Side-chain substitutions in a nanobody against a bacterial DUF5615 protein

The target is a bacterial protein containing a DUF5615 domain, and the binder is a nanobody of 118 residues.

Target sequence: MRFLADMGISPYTVRFLREQGYDAVHLRELKGQLLTDASILELARTERRILLTHDLDFGELMAASGARLPTVIVFRLRNMRPENVNRYLMGIIDRFGDQLRAGAMVSVTEAQVRIRSLPLSS

Starting nanobody: QVQLVESGGGLVQPGGSLRLSCAASGFTISDYIMTWVRQAPGKGPEWIAVIFKDYSVLRTDSTKGRFTISRDNAKNTLYLQMTSLKPEDTALYYCAKSSIYDDDYEYRGPGTQVTVSS

Predicted starting complex, target first:
């Protein structure tokens, strides 16, 4: 399972995933700070990476495109410190690994984890 | 049938410049992420520059901004402009369709050799 974290996710979360044995890359490492959301999605899909983000706009882009990949996990936690993000992320990986591999849109708050199979527009 | 053919390599002195070309057929390069990759003897492949559909680019830090990726959609051709060449730039250079980190590039050309030596 492979990950791409955008600028809304701490580099410490990428380091944590690497320590857990996952192939994870932060967008900053690619100097991709100026990439559009569409290019970030294209990169994640092409590289077969799960996109980790804080940006709600990716949900709208996935719905509009009708794409089946990439899986996107949107963190909307009140506490976005890496330690808290990492805890929720590991819970999602452990419980929903097959859905994440198949293509899903995941929204995360302290109140709930919502997971929907891609594509969203059907 | 997808095909990529690189050209423009050769022997060049340190400080010199080269422009590499990658002619594509069987697909439209503007519909995909396109990547220049190099492989030095005894080393694994190293991505150098990436161009996205919207002309956004990524560049690897190892080239210190000396290499510029571009494409000509009318010619279906990808370019790498190399300047201030150094001996450590000696490698086989090839283009790849739709991949940056995948060691198994699904579609790539055979490459063009660049040798930087006095």
């Amino acid at each position: 399972m492979r990950f791409l974290a955008d600028m809304g996710i701490s580099p410490y979360t990428v380091r944590f995933l690497r320590e857990q044995g996952y192939d994870a890359v932060h967008l900053r490492e690619l100097k991709g700070q100026l990439l559009t959301d569409a290019s970030i999605l294209e990169l994640a899909r092409t590289e077969r990476r799960i996109l980790l983000t804080h940006d709600l706009d990716f949900g709208e882009l996935m719905a509009a495109s009708g794409a089946r990949l990439p899986t996107v996990i949107v963190f909307r936690l009140r506490n976005m410190r890496p330690e808290n993000v990492n805890r929720y992320l590991m819970g999602i990986i452990d419980r929903f690994g097959d859905q994440l591999r198949a293509g899903a849109m995941v929204s995360v708050t302290e109140a709930q984890v919502r997971i929907r199979s891609l594509p969203l527009s059907s | 049938q997808v095909q990529l053919v690189e050209s423009g390599g050769g022997l060049v002195q340190p400080g010199g410049s080269l422009r590499l070309s990658c002619a594509a057929s069987g697909f439209t390069i503007s519909d995909y992420i396109m990547t220049w990759v190099r492989q030095a003897p005894g080393k694994g492949p190293e991505w150098i520059a990436v161009i996205f559909k919207d002309y956004s680019v990524l560049r690897t830090d190892s080239t210190k901004g000396r290499f510029t990726i571009s494409r000509d959609n009318a010619k279906n051709t990808l370019y790498l402009q190399m300047t201030s060449l150094k001996p450590e730039d000696t490698a086989l250079y090839y283009c790849a369709k739709s991949s940056i980190y995948d060691d198994d590039y699904e579609y790539r050309g055979p490459g063009t050799q660049v040798t930087v030596s006095s």

Residues are numbered sequentially along each chain, not by an antibody scheme. The site on the target combines hydrophobic side chains (V25, L30, L35, L43) with polar and acidic ones (T36, S39, E42, T46, E47). The nanobody meets it through I33 in CDR1, F52, K53, D54 and L58 in CDR2, I100 and Y101 in CDR3, and framework residues W47 and D61. All structures and binding outcomes here are computed, not measured. Each round alters the parent sequence, meaning the best design so far.

Round 1 makes K53Y, replacing a lysine that lies against target E42 and forms a salt bridge with it. The substitution yields a binder predicted to grip the target far less firmly than the parent sequence. No reliable pose emerges, but losing a positive charge beside the glutamate is a plausible cause.

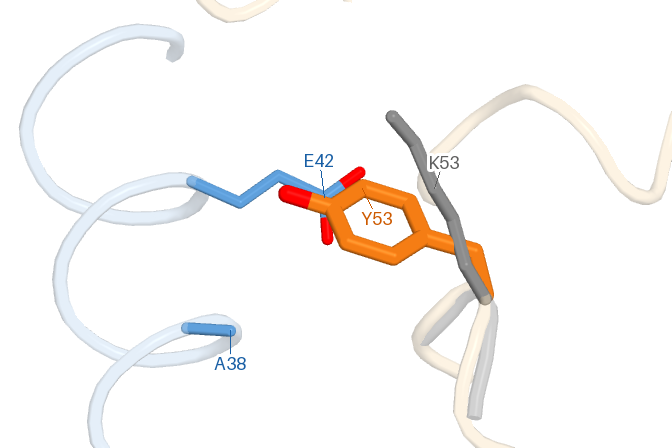
K53Y overlaid on the parent pose near target A38 and E42, with the old side chain gray, the new one orange and target residues blue. Throughout, dashed lines are the polar contacts of just the one model drawn; the text counts only contacts that most of the models share.

Round 2 makes S56I, where the serine grazes target L35 and S39. The thing to know about S56I is that it weakens the predicted interaction. The variant cannot be placed with confidence; perhaps a branched, nonpolar side chain fits poorly beside the target's serine.

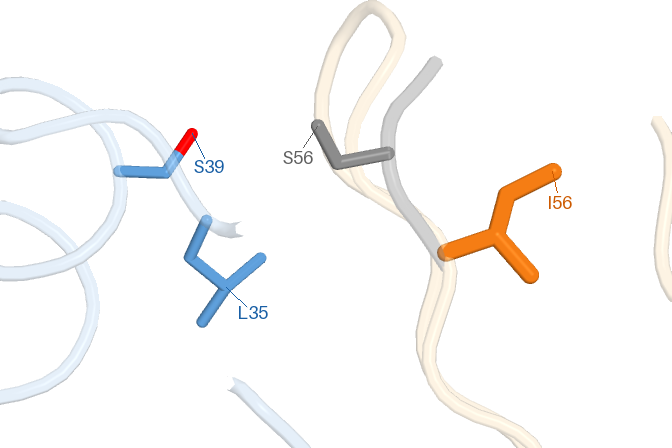
S56I overlaid on the parent pose near target L35 and S39.

Round 3 tries I33V+F52K+S56R. Binder I33 rests on target E42 and T46, and F52 on target L35, S39 and L43, with S56 at the margin. Set against the parent sequence, the variant is predicted to bind much more weakly. Its pose is uncertain. Burying a lysine among leucines could be costly, although no substitution is tested alone.

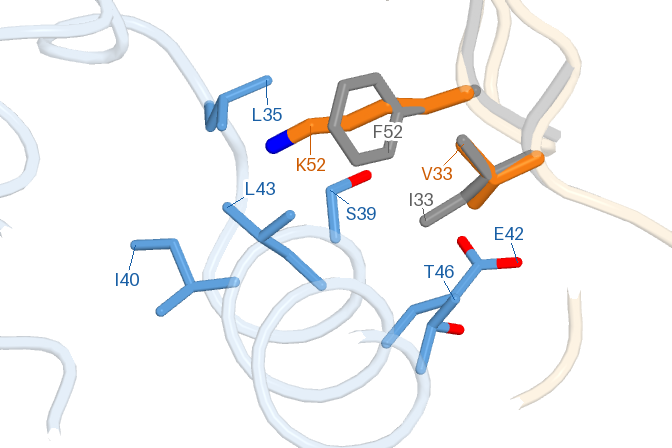
F52K and I33V overlaid on the parent pose near target L35, S39, E42, L43 and T46.

Round 4 tries F52L+L58Y+Y101R. Alongside the F52 patch, binder L58 touches target L30 and L35, while Y101 touches target V25, L30 and E47. In short, the combination pushes predicted binding sharply downward. There is no dependable pose to inspect, but reshaping so much hydrophobic contact at once may spoil the fit.

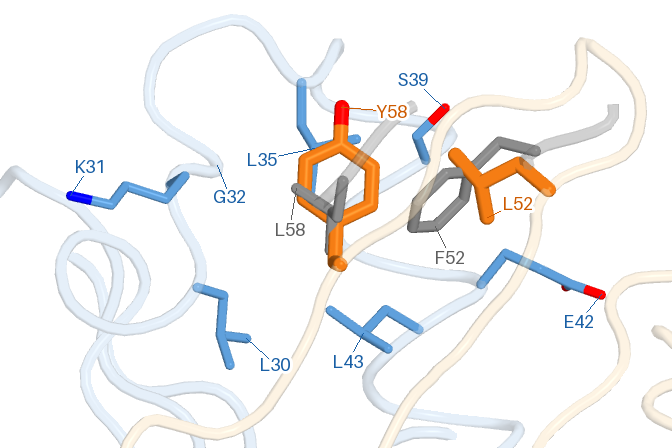
L58Y and F52L with target L30, L35, S39 and L43.

Round 5 makes I33L+S56R+I100L. Besides I33 over target E42 and T46 and the marginal S56, this changes I100, which contacts target L43 and makes a backbone hydrogen bond to E47. Against the target, the variant is predicted to perform far worse than the parent sequence. Without a trustworthy pose the cause stays open, though the bulky arginine at 56 is one suspect.

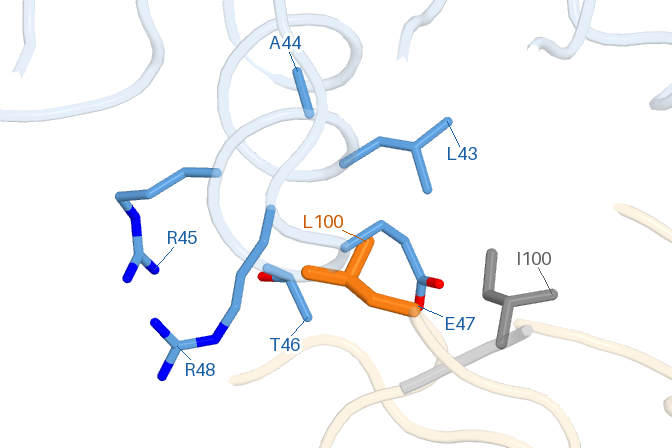
I100L overlaid on the parent pose near target L43, T46 and E47.

Round 6 makes I33H+F52M+S98L. Binder I33 and F52 cover the target from S39 to T46, and S98 just brushes T46. The mutant is classified, by prediction, as strongly affinity-reducing. It has no well-defined pose; a more polar residue at 33 and the missing ring at 52 could both contribute.

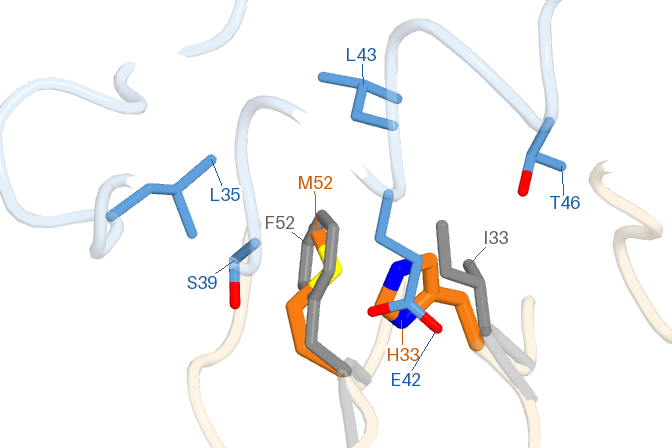
I33H and F52M overlaid on the parent pose near target L35, S39, E42, L43 and T46.

Round 7 makes Y101L. The tyrosine lies against target V25, L30 and E47, with a backbone hydrogen bond to E47. The substitution yields a binder expected to grip more firmly, and it becomes the parent sequence. Leucine keeps that bond and the L30 and E47 contacts, suggesting that a smaller hydrophobic group suits this spot. Binder D102 gains a salt bridge to target R2, but also approaches the like charge of E47.

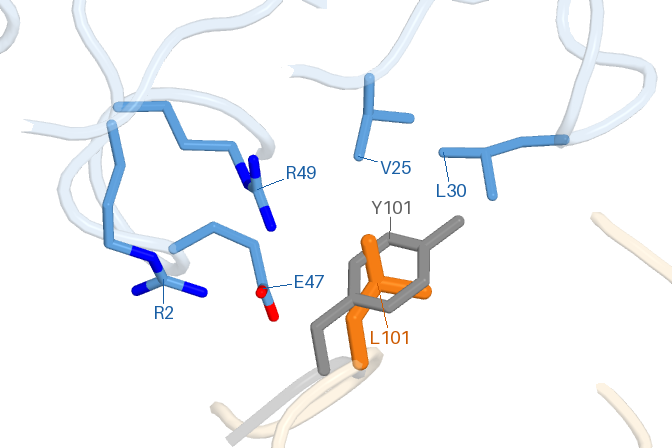
Y101L with target R2, V25, L30, E47 and R49.

Round 8 tries S99A+I100P. The serine skims target E47, while the isoleucine contacts L43 and E47 and bonds to the latter through its backbone. The point to note is that the pair strengthens the modelled interaction, so both are carried forward. A99 now rests on target T46 and E47. P100 keeps L43 but, lacking an amide hydrogen, gives up the bond, and the D102 salt bridge also disappears. Closer packing and a stiffer loop may outweigh these losses.

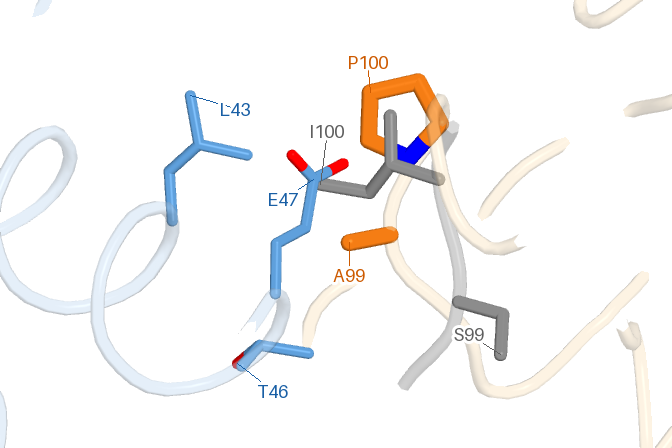
I100P and S99A with target L43, T46 and E47.

Round 9 tries P100L+L101I. The proline touches target L43; the leucine touches V25, L30 and E47 and has a backbone bond to E47. So, variant versus parent sequence: the variant is computed to bind far more weakly. L100 contacts target L43 and bonds to E47, but I101 retains only L30, and binder A99 loses E47. Either removing the proline or branching the side chain near the backbone at 101 may shift the loop.

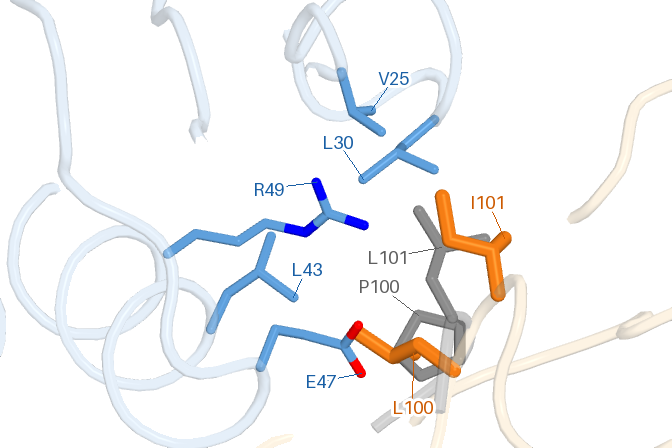
L101I and P100L with target V25, L30, L43 and E47.

Round 10 makes D102T, replacing an aspartate close to the negative charge of target E47. Essentially, this leaves predicted binding where it was, and the parent sequence stays. The threonine finds no steady contact, so relieving the repulsion seems to be worth little by itself.

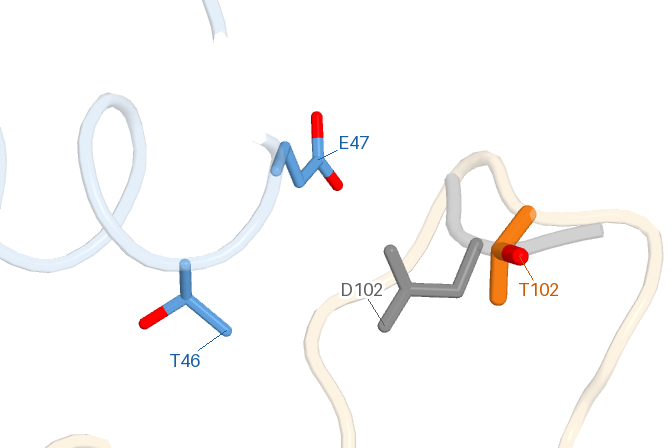
D102T with target T46 and E47.

Round 11 combines I33L+S98G+D102T. Binder I33 touches target E42 and T46, S98 has no lasting contact, and D102 sits near target E47. The variant is predicted to perform far better against the target, and it becomes the parent sequence. L33 adds target L43 and a backbone hydrogen bond to E42, G98 grazes T46, and T102 bonds to E47 through backbone and side chain. Binder F52 now reaches target E42, K53 makes a backbone bond to it, and L101 trades target V25 for L43, while A99 loses T46 and P100 loses L43. Since D102T alone is neutral and I33L appears in the unfavorable round 5, the benefit probably depends on context, perhaps with glycine letting the loops settle differently.

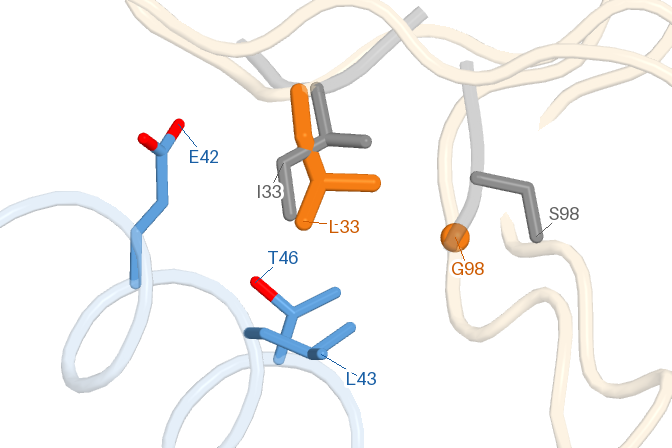
I33L and S98G with target E42, L43 and T46.

Round 12 makes L33F+R59Y+L101F. Binder L33 lies on target E42, L43 and T46, R59 brushes L30, and L101 meets L30, L43 and E47. The predicted classification is strongly affinity-reducing. Both phenylalanines keep the leucines' partners and Y59 skims target K31, but F52 loses its contact with target E42 and K53 its backbone bond. The larger rings may prop the interface apart.

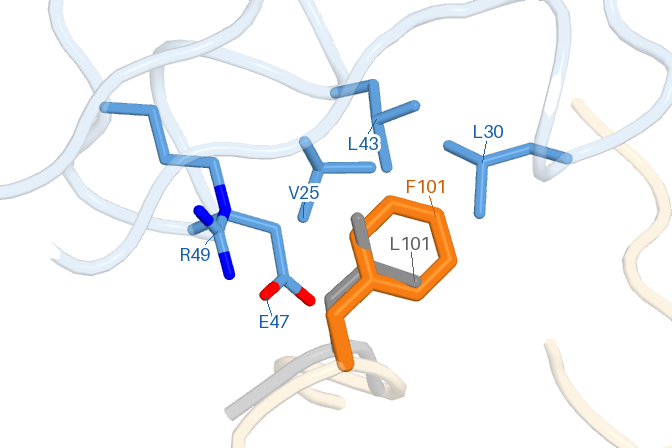
L101F with target V25, L30, L43 and E47.

Round 13 makes L33N+L101W, replacing the same leucines, which share target L43. This yields a binder modelled as gripping much less firmly than the parent sequence. No convincing pose is found. Asparagine offers less hydrophobic surface and tryptophan may be too large, but their effects cannot be separated.

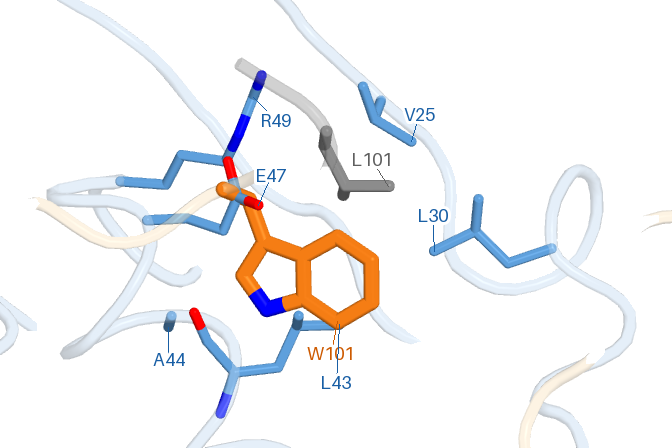
L101W overlaid on the parent pose near target V25, L30, L43 and E47.

Round 14 tries Y55G+V57I. The tyrosine has no persistent target contact, and the valine only brushes target L35. What matters here is that the pair leaves the predicted interaction about the same, and neither is kept. G55 and I57 remain as peripheral as their predecessors, which probably explains the tolerance, although binder L101 regains target V25.

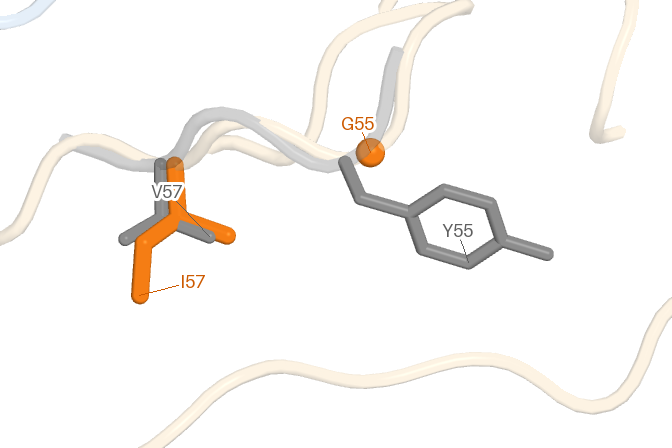
V57I and Y55G, with no target residue near enough to draw.

Round 15 makes L101K, where the leucine sits against target L30, L43 and E47. Compared with the parent sequence, the variant is expected to bind far more weakly. Lysine makes backbone hydrogen bonds to target R2 and E47 but leaves both target leucines. Target E42 also loses its backbone bonds from L33 and K53 and its contact with F52. Hydrophobic packing at 101 appears more valuable than a positive charge near the glutamate.

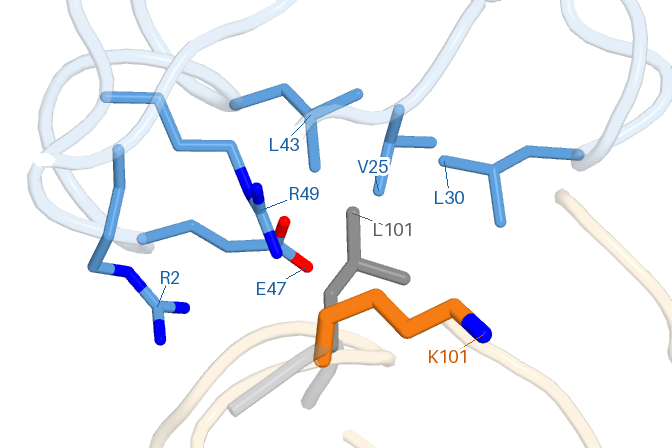
L101K with target R2, L30, L43 and E47.

Round 16 tries F52S+L101Y. The phenylalanine spans target L35, S39, E42 and L43, and the leucine spans L30, L43 and E47. Put simply, the pair drives computed binding steeply downward. The pose is unresolved, but serine could hardly fill the ring's place, and round 7 already favors leucine over tyrosine at 101.

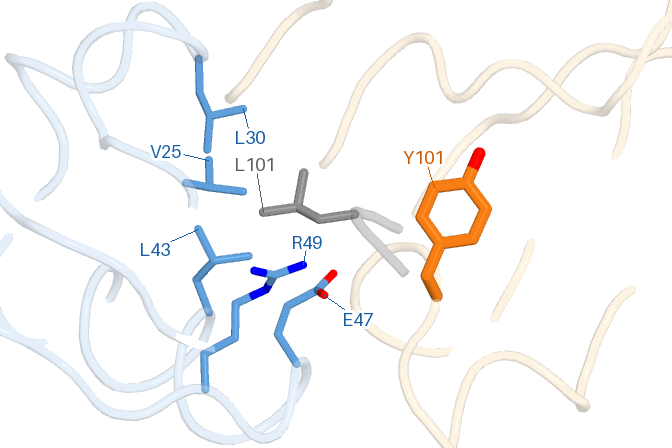
L101Y overlaid on the parent pose near target V25, L30, L43 and E47.

Round 17 makes S56Q+A99G+L101F. Binder S56 lightly touches target L35, T36 and S39, A99 rests on E47, and L101 on L30, L43 and E47. Against the target, the variant performs far worse in prediction than the parent sequence. Q56 hydrogen-bonds to target L34, T36 and S39, and P100 gains L30 and L43. However, G99 makes only faint contact, F101 exchanges target L43 for V25, F52 loses E42, and the backbone bonds from L33 to E42 and T102 to E47 vanish. New bonds at the rim apparently cannot repay losses at the center.

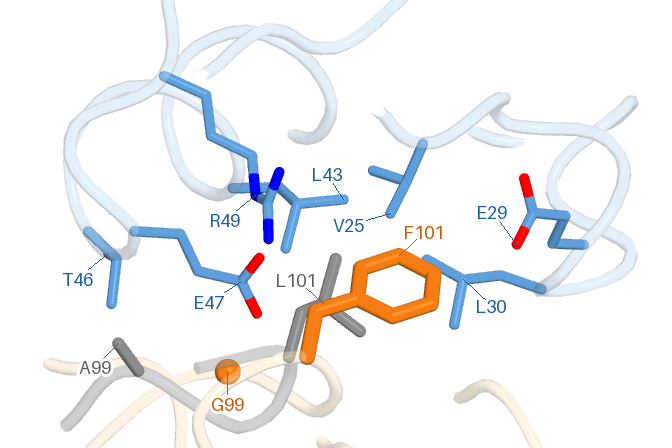
L101F and A99G with target V25, L30, L43, T46 and E47.

The best design is that of round 11, which carries I33L+S98G+S99A+I100P+Y101L+D102T. It is predicted to bind far better than the start, with a confidently modelled interface.

Final nanobody: QVQLVESGGGLVQPGGSLRLSCAASGFTISDYLMTWVRQAPGKGPEWIAVIFKDYSVLRTDSTKGRFTISRDNAKNTLYLQMTSLKPEDTALYYCAKGAPLTDDYEYRGPGTQVTVSS

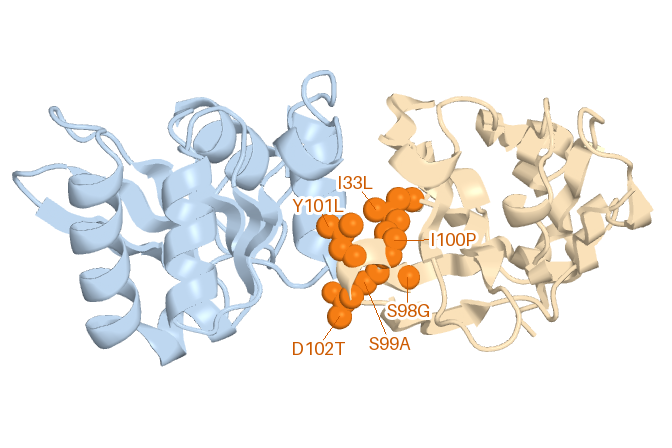
The final complex, with the target pale blue, the binder pale orange and side chains that differ from the start as orange spheres.

For this target, the predictions favor hydrophobic side chains over its L30, L35 and L43: leucine at binder positions 33, 58 and 101, and phenylalanine at 52. The evidence is most direct at 101, where leucine outperforms tyrosine and lysine in single substitutions. Hydrogen bonds surround this core, from the L33 and K53 backbones to target E42, from D54 to target T36 and S39, and from the L101 backbone and T102 to target E47. Glycine, alanine and proline at binder positions 98 to 100 accompany this arrangement, though none is tested alone, while 55 and 57 tolerate the changes tried.

The predictions disfavor tyrosine at binder position 53, isoleucine at 56 and lysine at 101. With less certainty, because the substitutions come in groups, they also argue against replacing F52, placing other large residues at 56, or exchanging the leucines at 33 and 101 for aromatic rings.